# Side-chain edits in a minibinder against a mycobacterial SnoaL-like protein

The starting design is a 63-residue minibinder that rests its first two helices against a SnoaL-like domain-containing protein from Mycobacteriaceae. All structures here are computed models, and every effect on binding is a prediction rather than a measurement.

Target sequence: MLILEGPADGADIVTDVMGRWKAGVDFHRPEQVAALFTEDALFQGLHPDPTRGTAAIIDYYAGQPQDLWAEFALLTCRRYTAGMIVGYLAVDFHAGTRSVTSTHLTVVLVHGSTGWHIAHYHVSLIP

Starting design: SALEELIEFLYYRSEDIPGSFEEKREELRKLVISFSSRFPDFSEEELLEAVDAFIEFLKEENR

Predicted structure:
Amino acid sequence: MLILEGPADGADIVTDVMGRWKAGVDFHRPEQVAALFTEDALFQGLHPDPTRGTAAIIDYYAGQPQDLWAEFALLTCRRYTAGMIVGYLAVDFHAGTRSVTSTHLTVVLVHGSTGWHIAHYHVSLIP
Amino acid sequence: SALEELIEFLYYRSEDIPGSFEEKREELRKLVISFSSRFPDFSEEELLEAVDAFIEFLKEENR
Repeated sequence: MLILEGPADGADIVTDVMGRWKAGVDFHRPEQVAALFTEDALFQGLHPDPTRGTAAIIDYYAGQPQDLWAEFALLTCRRYTAGMIVGYLAVDFHAGTRSVTSTHLTVVLVHGSTGWHIAHYHVSLIP
Repeated sequence: SALEELIEFLYYRSEDIPGSFEEKREELRKLVISFSSRFPDFSEEELLEAVDAFIEFLKEENR
């Protein structure tokens, strides 16, 4: 049983999950990225239409350039329950050396039988 | 460490490149230059040298 109540806000948990997300992005491993999500996760990349489920997440990351990589900084997080943490991050997406896209990312992490997973992912552009 | 991250990157990306060691070398050399800003502790020359050394290591591992 997980006993992360009181003052722990879950920053180490968010950073760990997002570090593994970054590895999957940088290494162009769409299935490795999708495995960090719940089976029915809600996902919105840099487009207006959200999707549901890990198959769409695989397709999204498989369609990214081979030289896409990401860096992130945790801005804040809040633990709402023992099994739910919301993280707010700054994420820069690099397309090789050609461009950098600055975004804000919100993730909702939930604790399941196999650990922490992303149930909701929403990224927005910072102009 | 920066070197450990670079070696890990080369290992994972090499697994997805089909063909001979020389074909892998050629593709990894192109790819690592596209990632030059991801590995800011290394010059482009150093990145290319790291790829070449990595390929030689894989060749010896195969023996």

On binder helix 1, Glu8, Phe9, Tyr12 and Arg13 gather around the target's Phe27. Arg13 also hydrogen-bonds to target Asp26 and Gln66, while Glu15 and Asp16 form salt bridges with target Arg29. On helix 2, Ser34 and Phe35 lie against the target's Asp67, Phe35 and Arg38 meet its Trp69, and Arg38 pairs with its Asp26. Each step edits the current lead, initially this design, and is compared with it.

## Step 1. Arg13Tyr and Arg38Leu

The Arg13Tyr, Arg38Leu variant's predicted affinity for the target decreases. Its placement is too uncertain to assign new contacts. In the lead, binder Arg13 hydrogen-bonds to the backbone of target Asp26 and to Gln66, and binder Arg38 forms a salt bridge with Asp26. Removing either arginine could account for the decline.

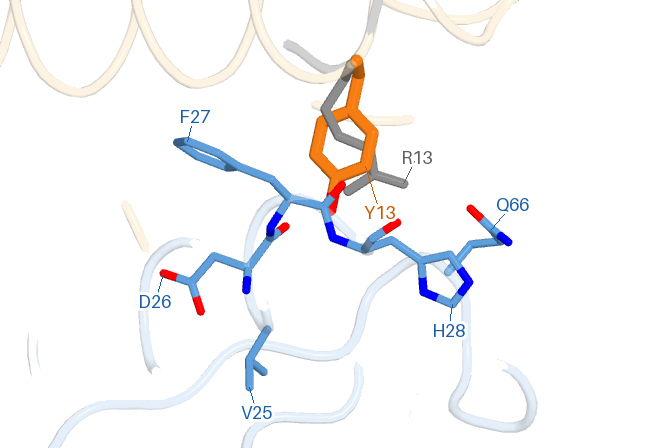
Arg13Tyr overlaid on the earlier pose near target Asp26, Phe27 and Gln66, with the old side chain gray, the new one orange and target residues blue. In every panel, a dashed line is a polar contact in that particular model; the discussion ignores those that don't recur across predictions.

## Step 2. Asp16Glu

A change is made to binder helix 1: Asp16Glu. The predicted outcome for binding is a decline. Asp16 pairs with the target's Arg29, and glutamate keeps the charge while adding a methylene. The variant has no reliable pose, but the result suggests that side-chain length matters here as well as charge.

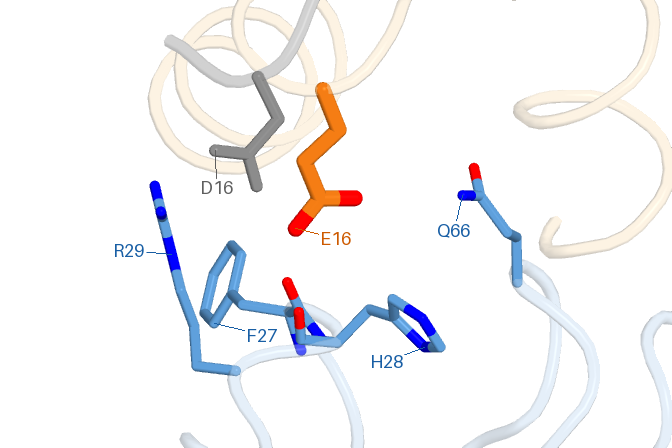
Asp16Glu with target Phe27, His28, Arg29 and Gln66.

## Step 3. Phe35Met

Against the target, the Phe35Met variant is predicted to perform far better than the current lead. Like the phenylalanine, Met35 on helix 2 packs against target Asp67 and Trp69. Elsewhere, binder Ser34 gains a hydrogen bond to Asp67 and a backbone-to-backbone bond with target Thr97, and binder Arg13 now touches target His28. A flexible side chain may let the helix settle more snugly than a rigid ring does. Met35 is carried forward.

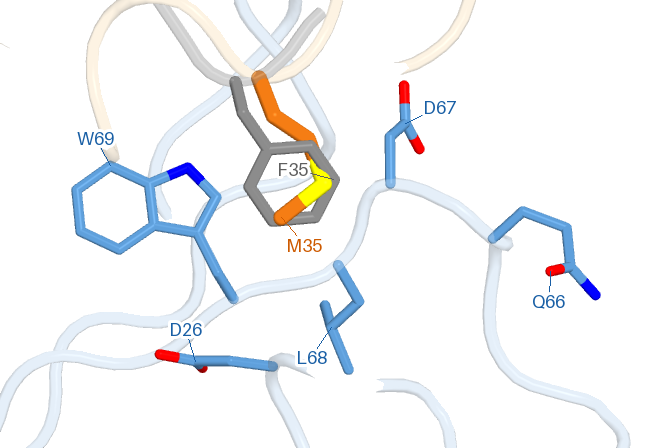
Phe35Met with target Asp67, Leu68 and Trp69.

## Step 4. Tyr12Thr and Ile33Ser

With Tyr12Thr and Ile33Ser, predicted affinity falls sharply. Binder Tyr12 lies against target Phe27 and Arg29, whereas binder Ile33 only grazes target Thr97. No dependable model of this complex emerges. Threonine may be too short to cover Phe27, and both replacements are less favorable in a helix, so neither can be singled out.

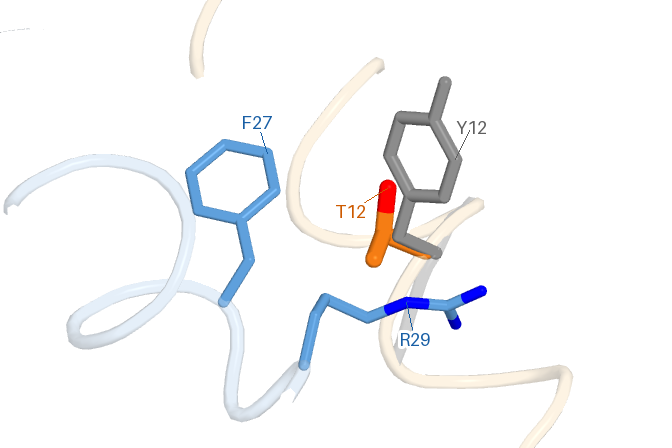
Tyr12Thr overlaid on the earlier pose beside target Phe27 and Arg29.

## Step 5. Leu31Phe and Met35Ala

Helix 2 receives Leu31Phe and Met35Ala, and the predicted outcome is a steep decline. In the lead, Leu31 rests on target Gln66 and Asp67, and Met35 on Asp67 and Trp69. The variant cannot be placed with confidence. Added bulk at 31 could crowd the target's loop, while alanine at 35 could leave a gap.

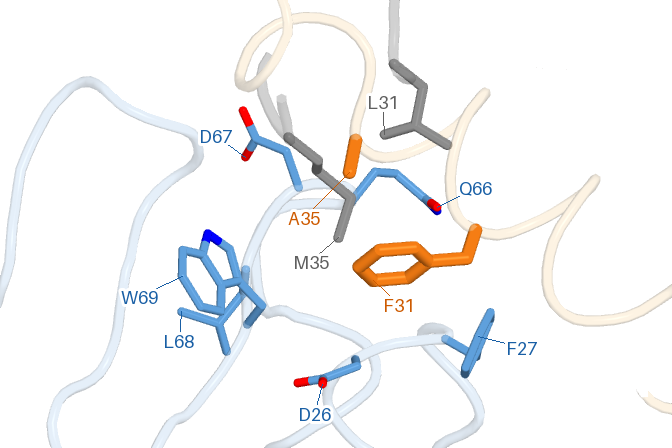
Leu31Phe and Met35Ala with target Gln66, Asp67 and Trp69.

## Step 6. Ser34His

The Ser34His variant is predicted to perform far worse than the current lead. Binder Ser34 hydrogen-bonds to target Asp67 and sits close enough to target Thr97 for their backbones to bond. Although the new pose is uncertain, an imidazole ring is probably a poor substitute for a small hydroxyl between these loops.

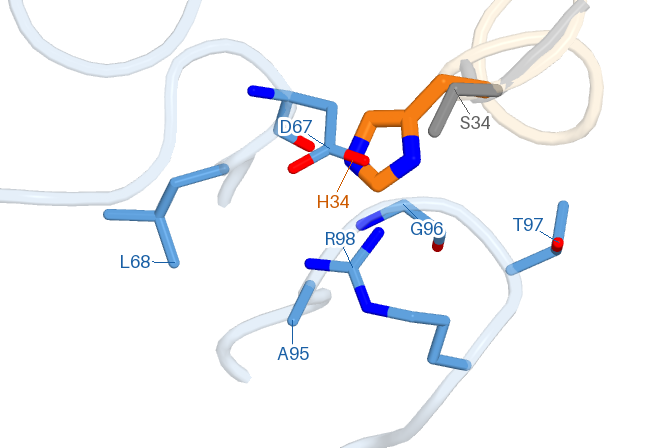
Ser34His overlaid on the earlier pose among target Asp67, Gly96 and Thr97.

## Step 7. Glu5Tyr and Arg38Trp

Predicted affinity drops greatly for the Glu5Tyr, Arg38Trp variant, whose position on the target is unresolved. Binder Glu5 only brushes target Phe27, while binder Arg38 packs on target Asp26 and Trp69. Tryptophan cannot keep the salt bridge to Asp26, but the accompanying edit at 5 may also contribute.

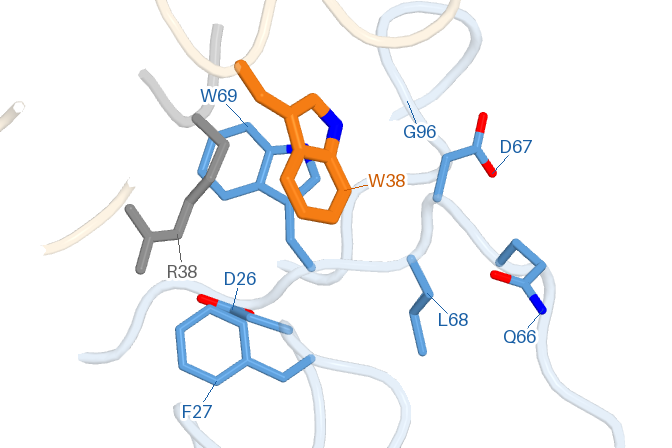
Arg38Trp with target Asp26, Asp67 and Trp69.

## Step 8. Glu5Val and Arg13Asp

The edits Glu5Val and Arg13Asp are made on helix 1. The predicted result is a large decline, without a trustworthy pose. Binder Arg13 packs on target Phe27 and His28 and hydrogen-bonds to Asp26 and Gln66. Aspartate lacks its reach and donor groups and brings negative charge toward Asp26. That is a plausible cause, though the effect of valine at the peripheral position 5 is not separated.

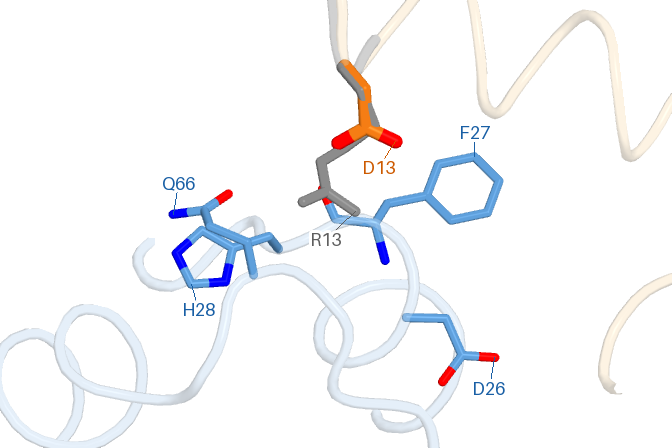
Arg13Asp overlaid on the earlier pose near target Asp26, Phe27, His28 and Gln66.

## Step 9. Ser37Lys

In the models, the Ser37Lys variant performs better than the current lead. Ser37 on helix 2 hardly reaches the target's Trp69, whereas lysine packs against it. Its long aliphatic stem suits an indole surface and can leave the charged tip in water, which may explain the gain. Lys37 joins Met35 in the lead.

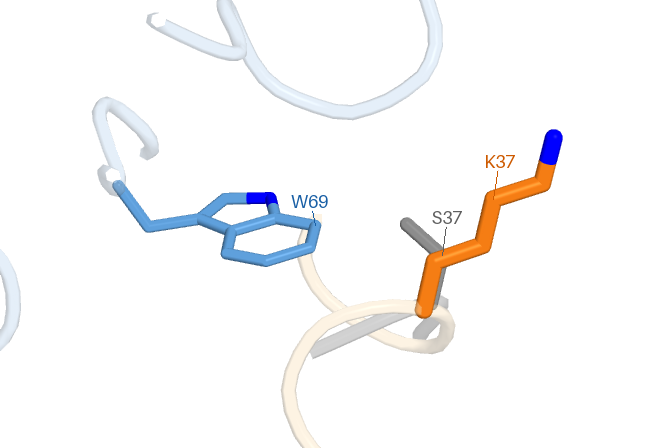
Ser37Lys beside target Trp69.

## Step 10. Arg38Leu

The Arg38Leu variant's predicted affinity decreases markedly. Leucine still packs on target Asp26 and Trp69, and binder Arg13 gains a hydrogen bond to the backbone of target Phe27, but the salt bridge to Asp26 disappears. That ion pair appears to be worth more than relief from the like charge of nearby target Lys22.

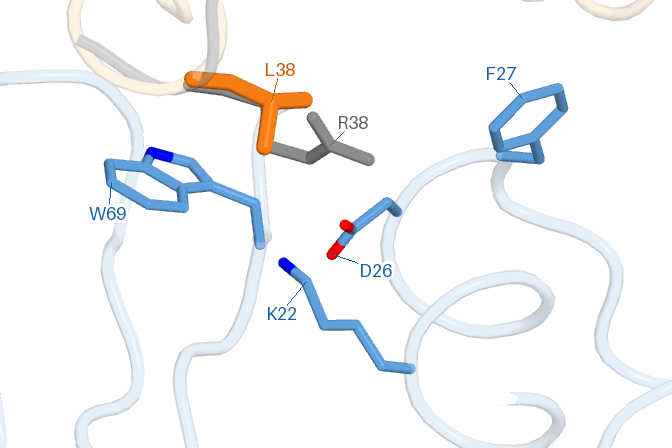
Arg38Leu with target Lys22, Asp26 and Trp69.

## Step 11. Glu15Gln

A change is made to helix 1: Glu15Gln. The predicted outcome for binding is essentially no change. The salt bridge to target Arg29 is lost, and glutamine makes no lasting contact in its place. The bridge seems dispensable, perhaps because binder Asp16 still pairs with Arg29. The lead keeps Glu15.

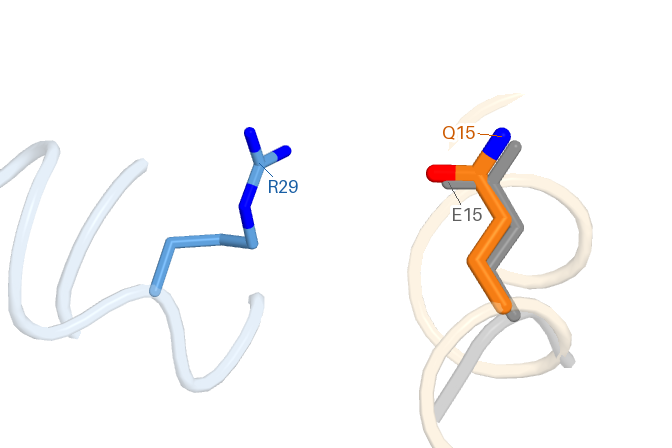
Glu15Gln beside target Arg29.

## Step 12. Phe9Leu and Asp16Gly

The Phe9Leu, Asp16Gly variant is expected to bind less well than the current lead. Binder Leu9 still packs on target Phe27, but Gly16 gives up the salt bridge to target Arg29. Binder Arg13 also trades a hydrogen bond to target Gln66 for one to the Phe27 backbone. The lost bridge, glycine's flexibility and the smaller side chain at 9 are all possible causes.

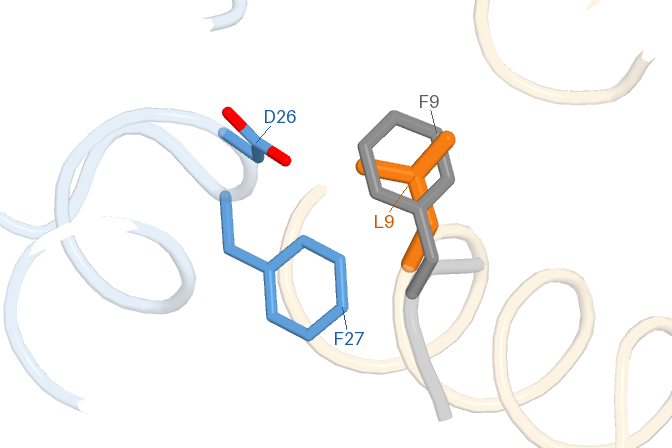
Phe9Leu with target Asp26 and Phe27.

## Step 13. Glu8Ala

The Glu8Ala variant's predicted affinity is roughly maintained. Glu8 on helix 1 packs against target Phe27, while alanine makes only glancing contact. This packing apparently adds little, or alanine's preference for helices offsets its loss. Glu8 stays in the lead.

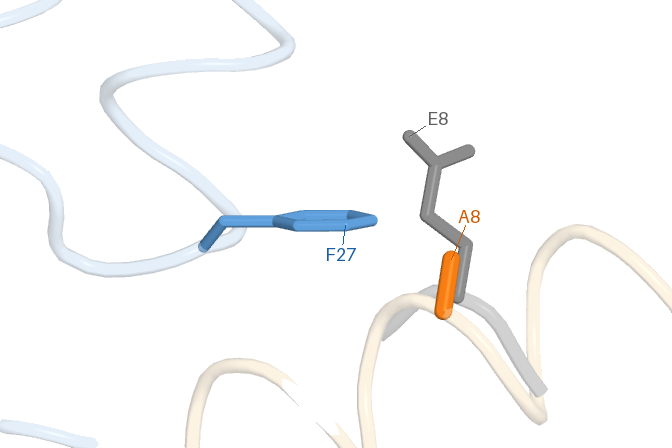
Glu8Ala beside target Phe27.

## Step 14. Phe9Tyr and Tyr12Gln

Helix 1 receives Phe9Tyr and Tyr12Gln, and the predicted outcome is an improvement. Tyr9 keeps an aromatic ring on target Phe27. Gln12 also packs there and retains the backbone hydrogen bond to target Arg29, replacing tyrosine's packing on that arginine with a further hydrogen bond. Binder Lys37 now reaches target Thr97, while binder Arg13 loses its bond to the target's Asp26 backbone.

A neutral amide is a reasonable partner for arginine, but the gain cannot be assigned to either edit alone. Both are carried forward.

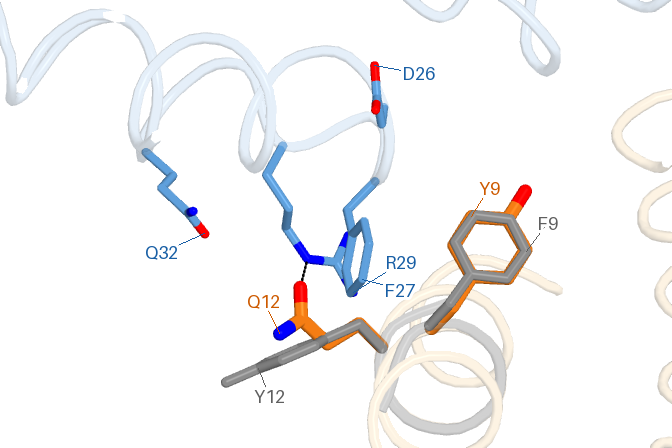
Phe9Tyr and Tyr12Gln with target Phe27, Arg29 and Gln32.

## Step 15. Gln12Arg

The Gln12Arg variant is modeled as performing far worse than the current lead. Binder Arg12 preserves the packing on target Phe27 and the backbone bond to target Arg29, but not glutamine's additional hydrogen bond. It also places a positive charge beside Arg29, so repulsion probably compounds the loss.

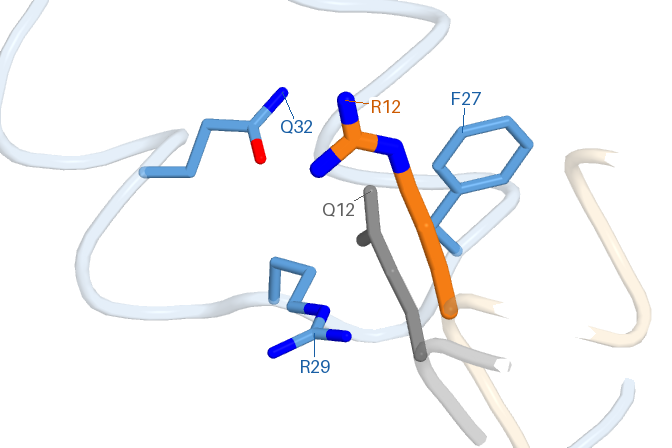
Gln12Arg with target Phe27, Arg29 and Gln32.

## Step 16. Ser34Ala

Predicted affinity decreases greatly with Ser34Ala, and the models give no settled pose. Alanine should fit wherever serine does, but it has no hydroxyl to offer target Asp67. Since histidine also fares poorly, binder position 34 appears to need both small size and a hydrogen-bonding side chain.

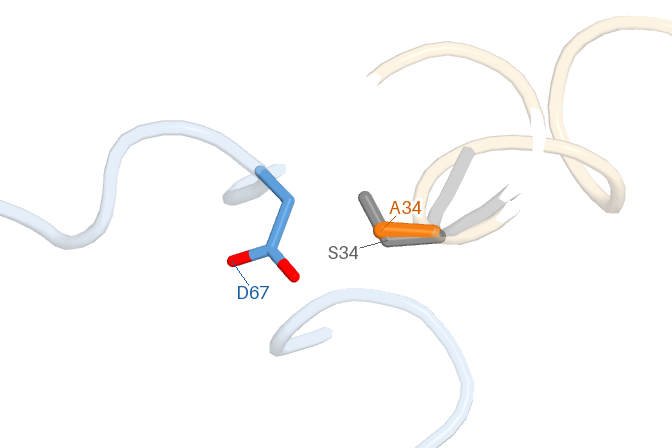
Ser34Ala overlaid on the earlier pose beside target Asp67.

## Step 17. Glu5Tyr

The binder receives Glu5Tyr alone, and the predicted outcome is a large decline. Tyrosine packs on target Phe27, which the glutamate only skims. However, binder Arg13 loses its packing on target His28, and binder Arg38 its packing on target Asp26. The new ring may shift the binder at the expense of better contacts. Arg38Trp therefore need not be the cause of the decline in step 7.

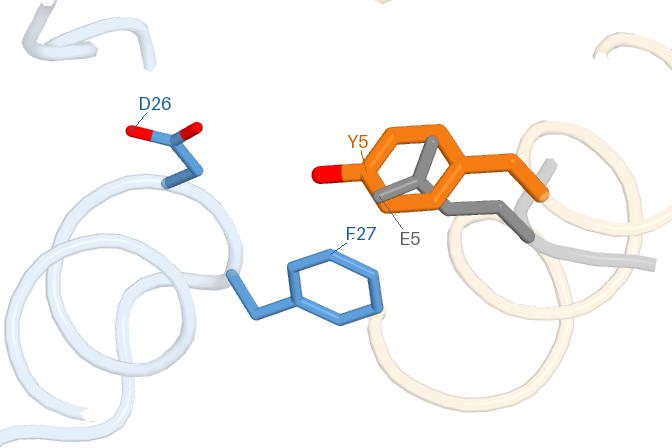
Glu5Tyr with target Asp26 and Phe27.

## Step 18. Glu8Leu

Against the target, the Glu8Leu variant is predicted to fare far worse than the current lead. Binder Glu8 lies on target Phe27, ordinarily a good partner for leucine, yet the variant has no well-defined pose. The contacts do not explain this. Because alanine was tolerated, leucine's branched bulk is a likelier cause than the lost charge.

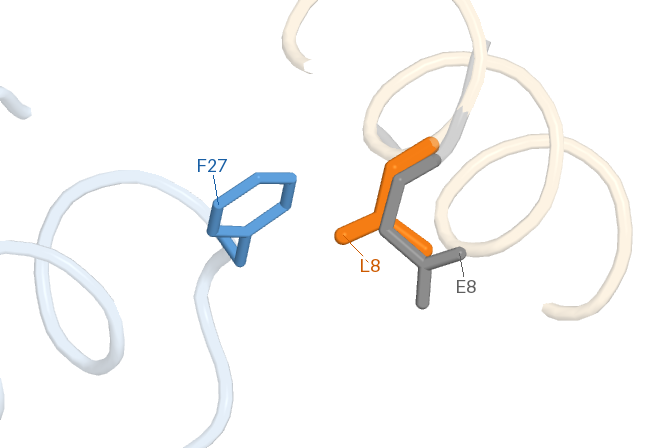
Glu8Leu beside target Phe27.

## Step 19. Tyr9Leu and Asp16Glu

The Tyr9Leu, Asp16Glu variant's predicted affinity falls steeply, and its placement is uncertain. The edits remove a binder ring from target Phe27 and lengthen the acid that pairs with target Arg29. Asp16Glu was already unfavorable alone, and leucine at 9 appears only alongside edits at 16, so its own cost is unknown.

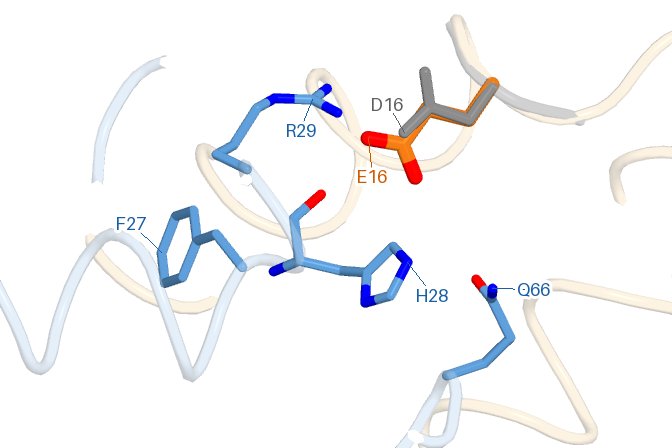
Asp16Glu overlaid on the earlier pose near target Phe27, His28 and Arg29.

## The resulting design

The best design overall is the lead from step 14, carrying Phe9Tyr, Tyr12Gln, Phe35Met and Ser37Lys. It is predicted to bind far better than the starting design, and its interface is modeled with confidence.

Final design: SALEELIEYLYQRSEDIPGSFEEKREELRKLVISMSKRFPDFSEEELLEAVDAFIEFLKEENR

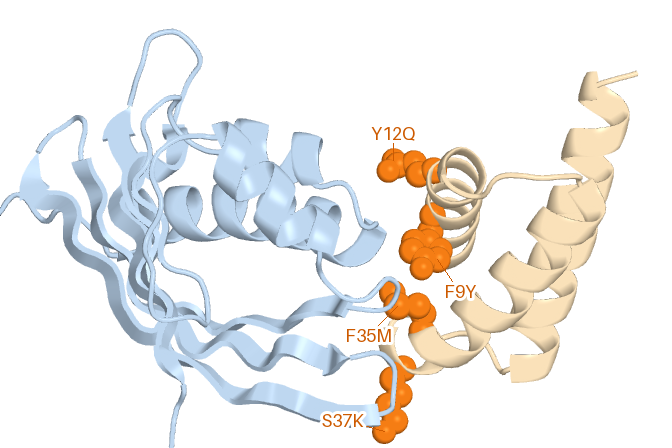
The whole final complex, with the target pale blue, the binder pale orange and side chains that differ from the start as orange spheres.

## What the predictions favor

On binder helix 1, the predictions favor a neutral hydrogen-bonding residue at 12 and the short aspartate at 16, both facing target Arg29. Glutamine at 12 and tyrosine at 9, which lies on target Phe27, are supported as a pair. Binder Arg13 spans target Phe27, His28 and Gln66 and seems worth keeping, although it was never edited alone. Position 15 tolerates glutamine, and position 8 alanine.

On helix 2, the predictions favor a small hydroxyl at 34 for target Asp67, flexible methionine at 35 and long lysine at 37 for target Trp69, and arginine at 38 for target Asp26. Binder Leu31 supplies neighboring packing on the target's Gln66 and Asp67.

They argue against positive charge at binder position 12, a longer acid at 16, replacing the serine at 34 and removing the charge at 38. Extra hydrophobic bulk at 5 or 8 is also disfavored, even though the target's Phe27 lies within reach.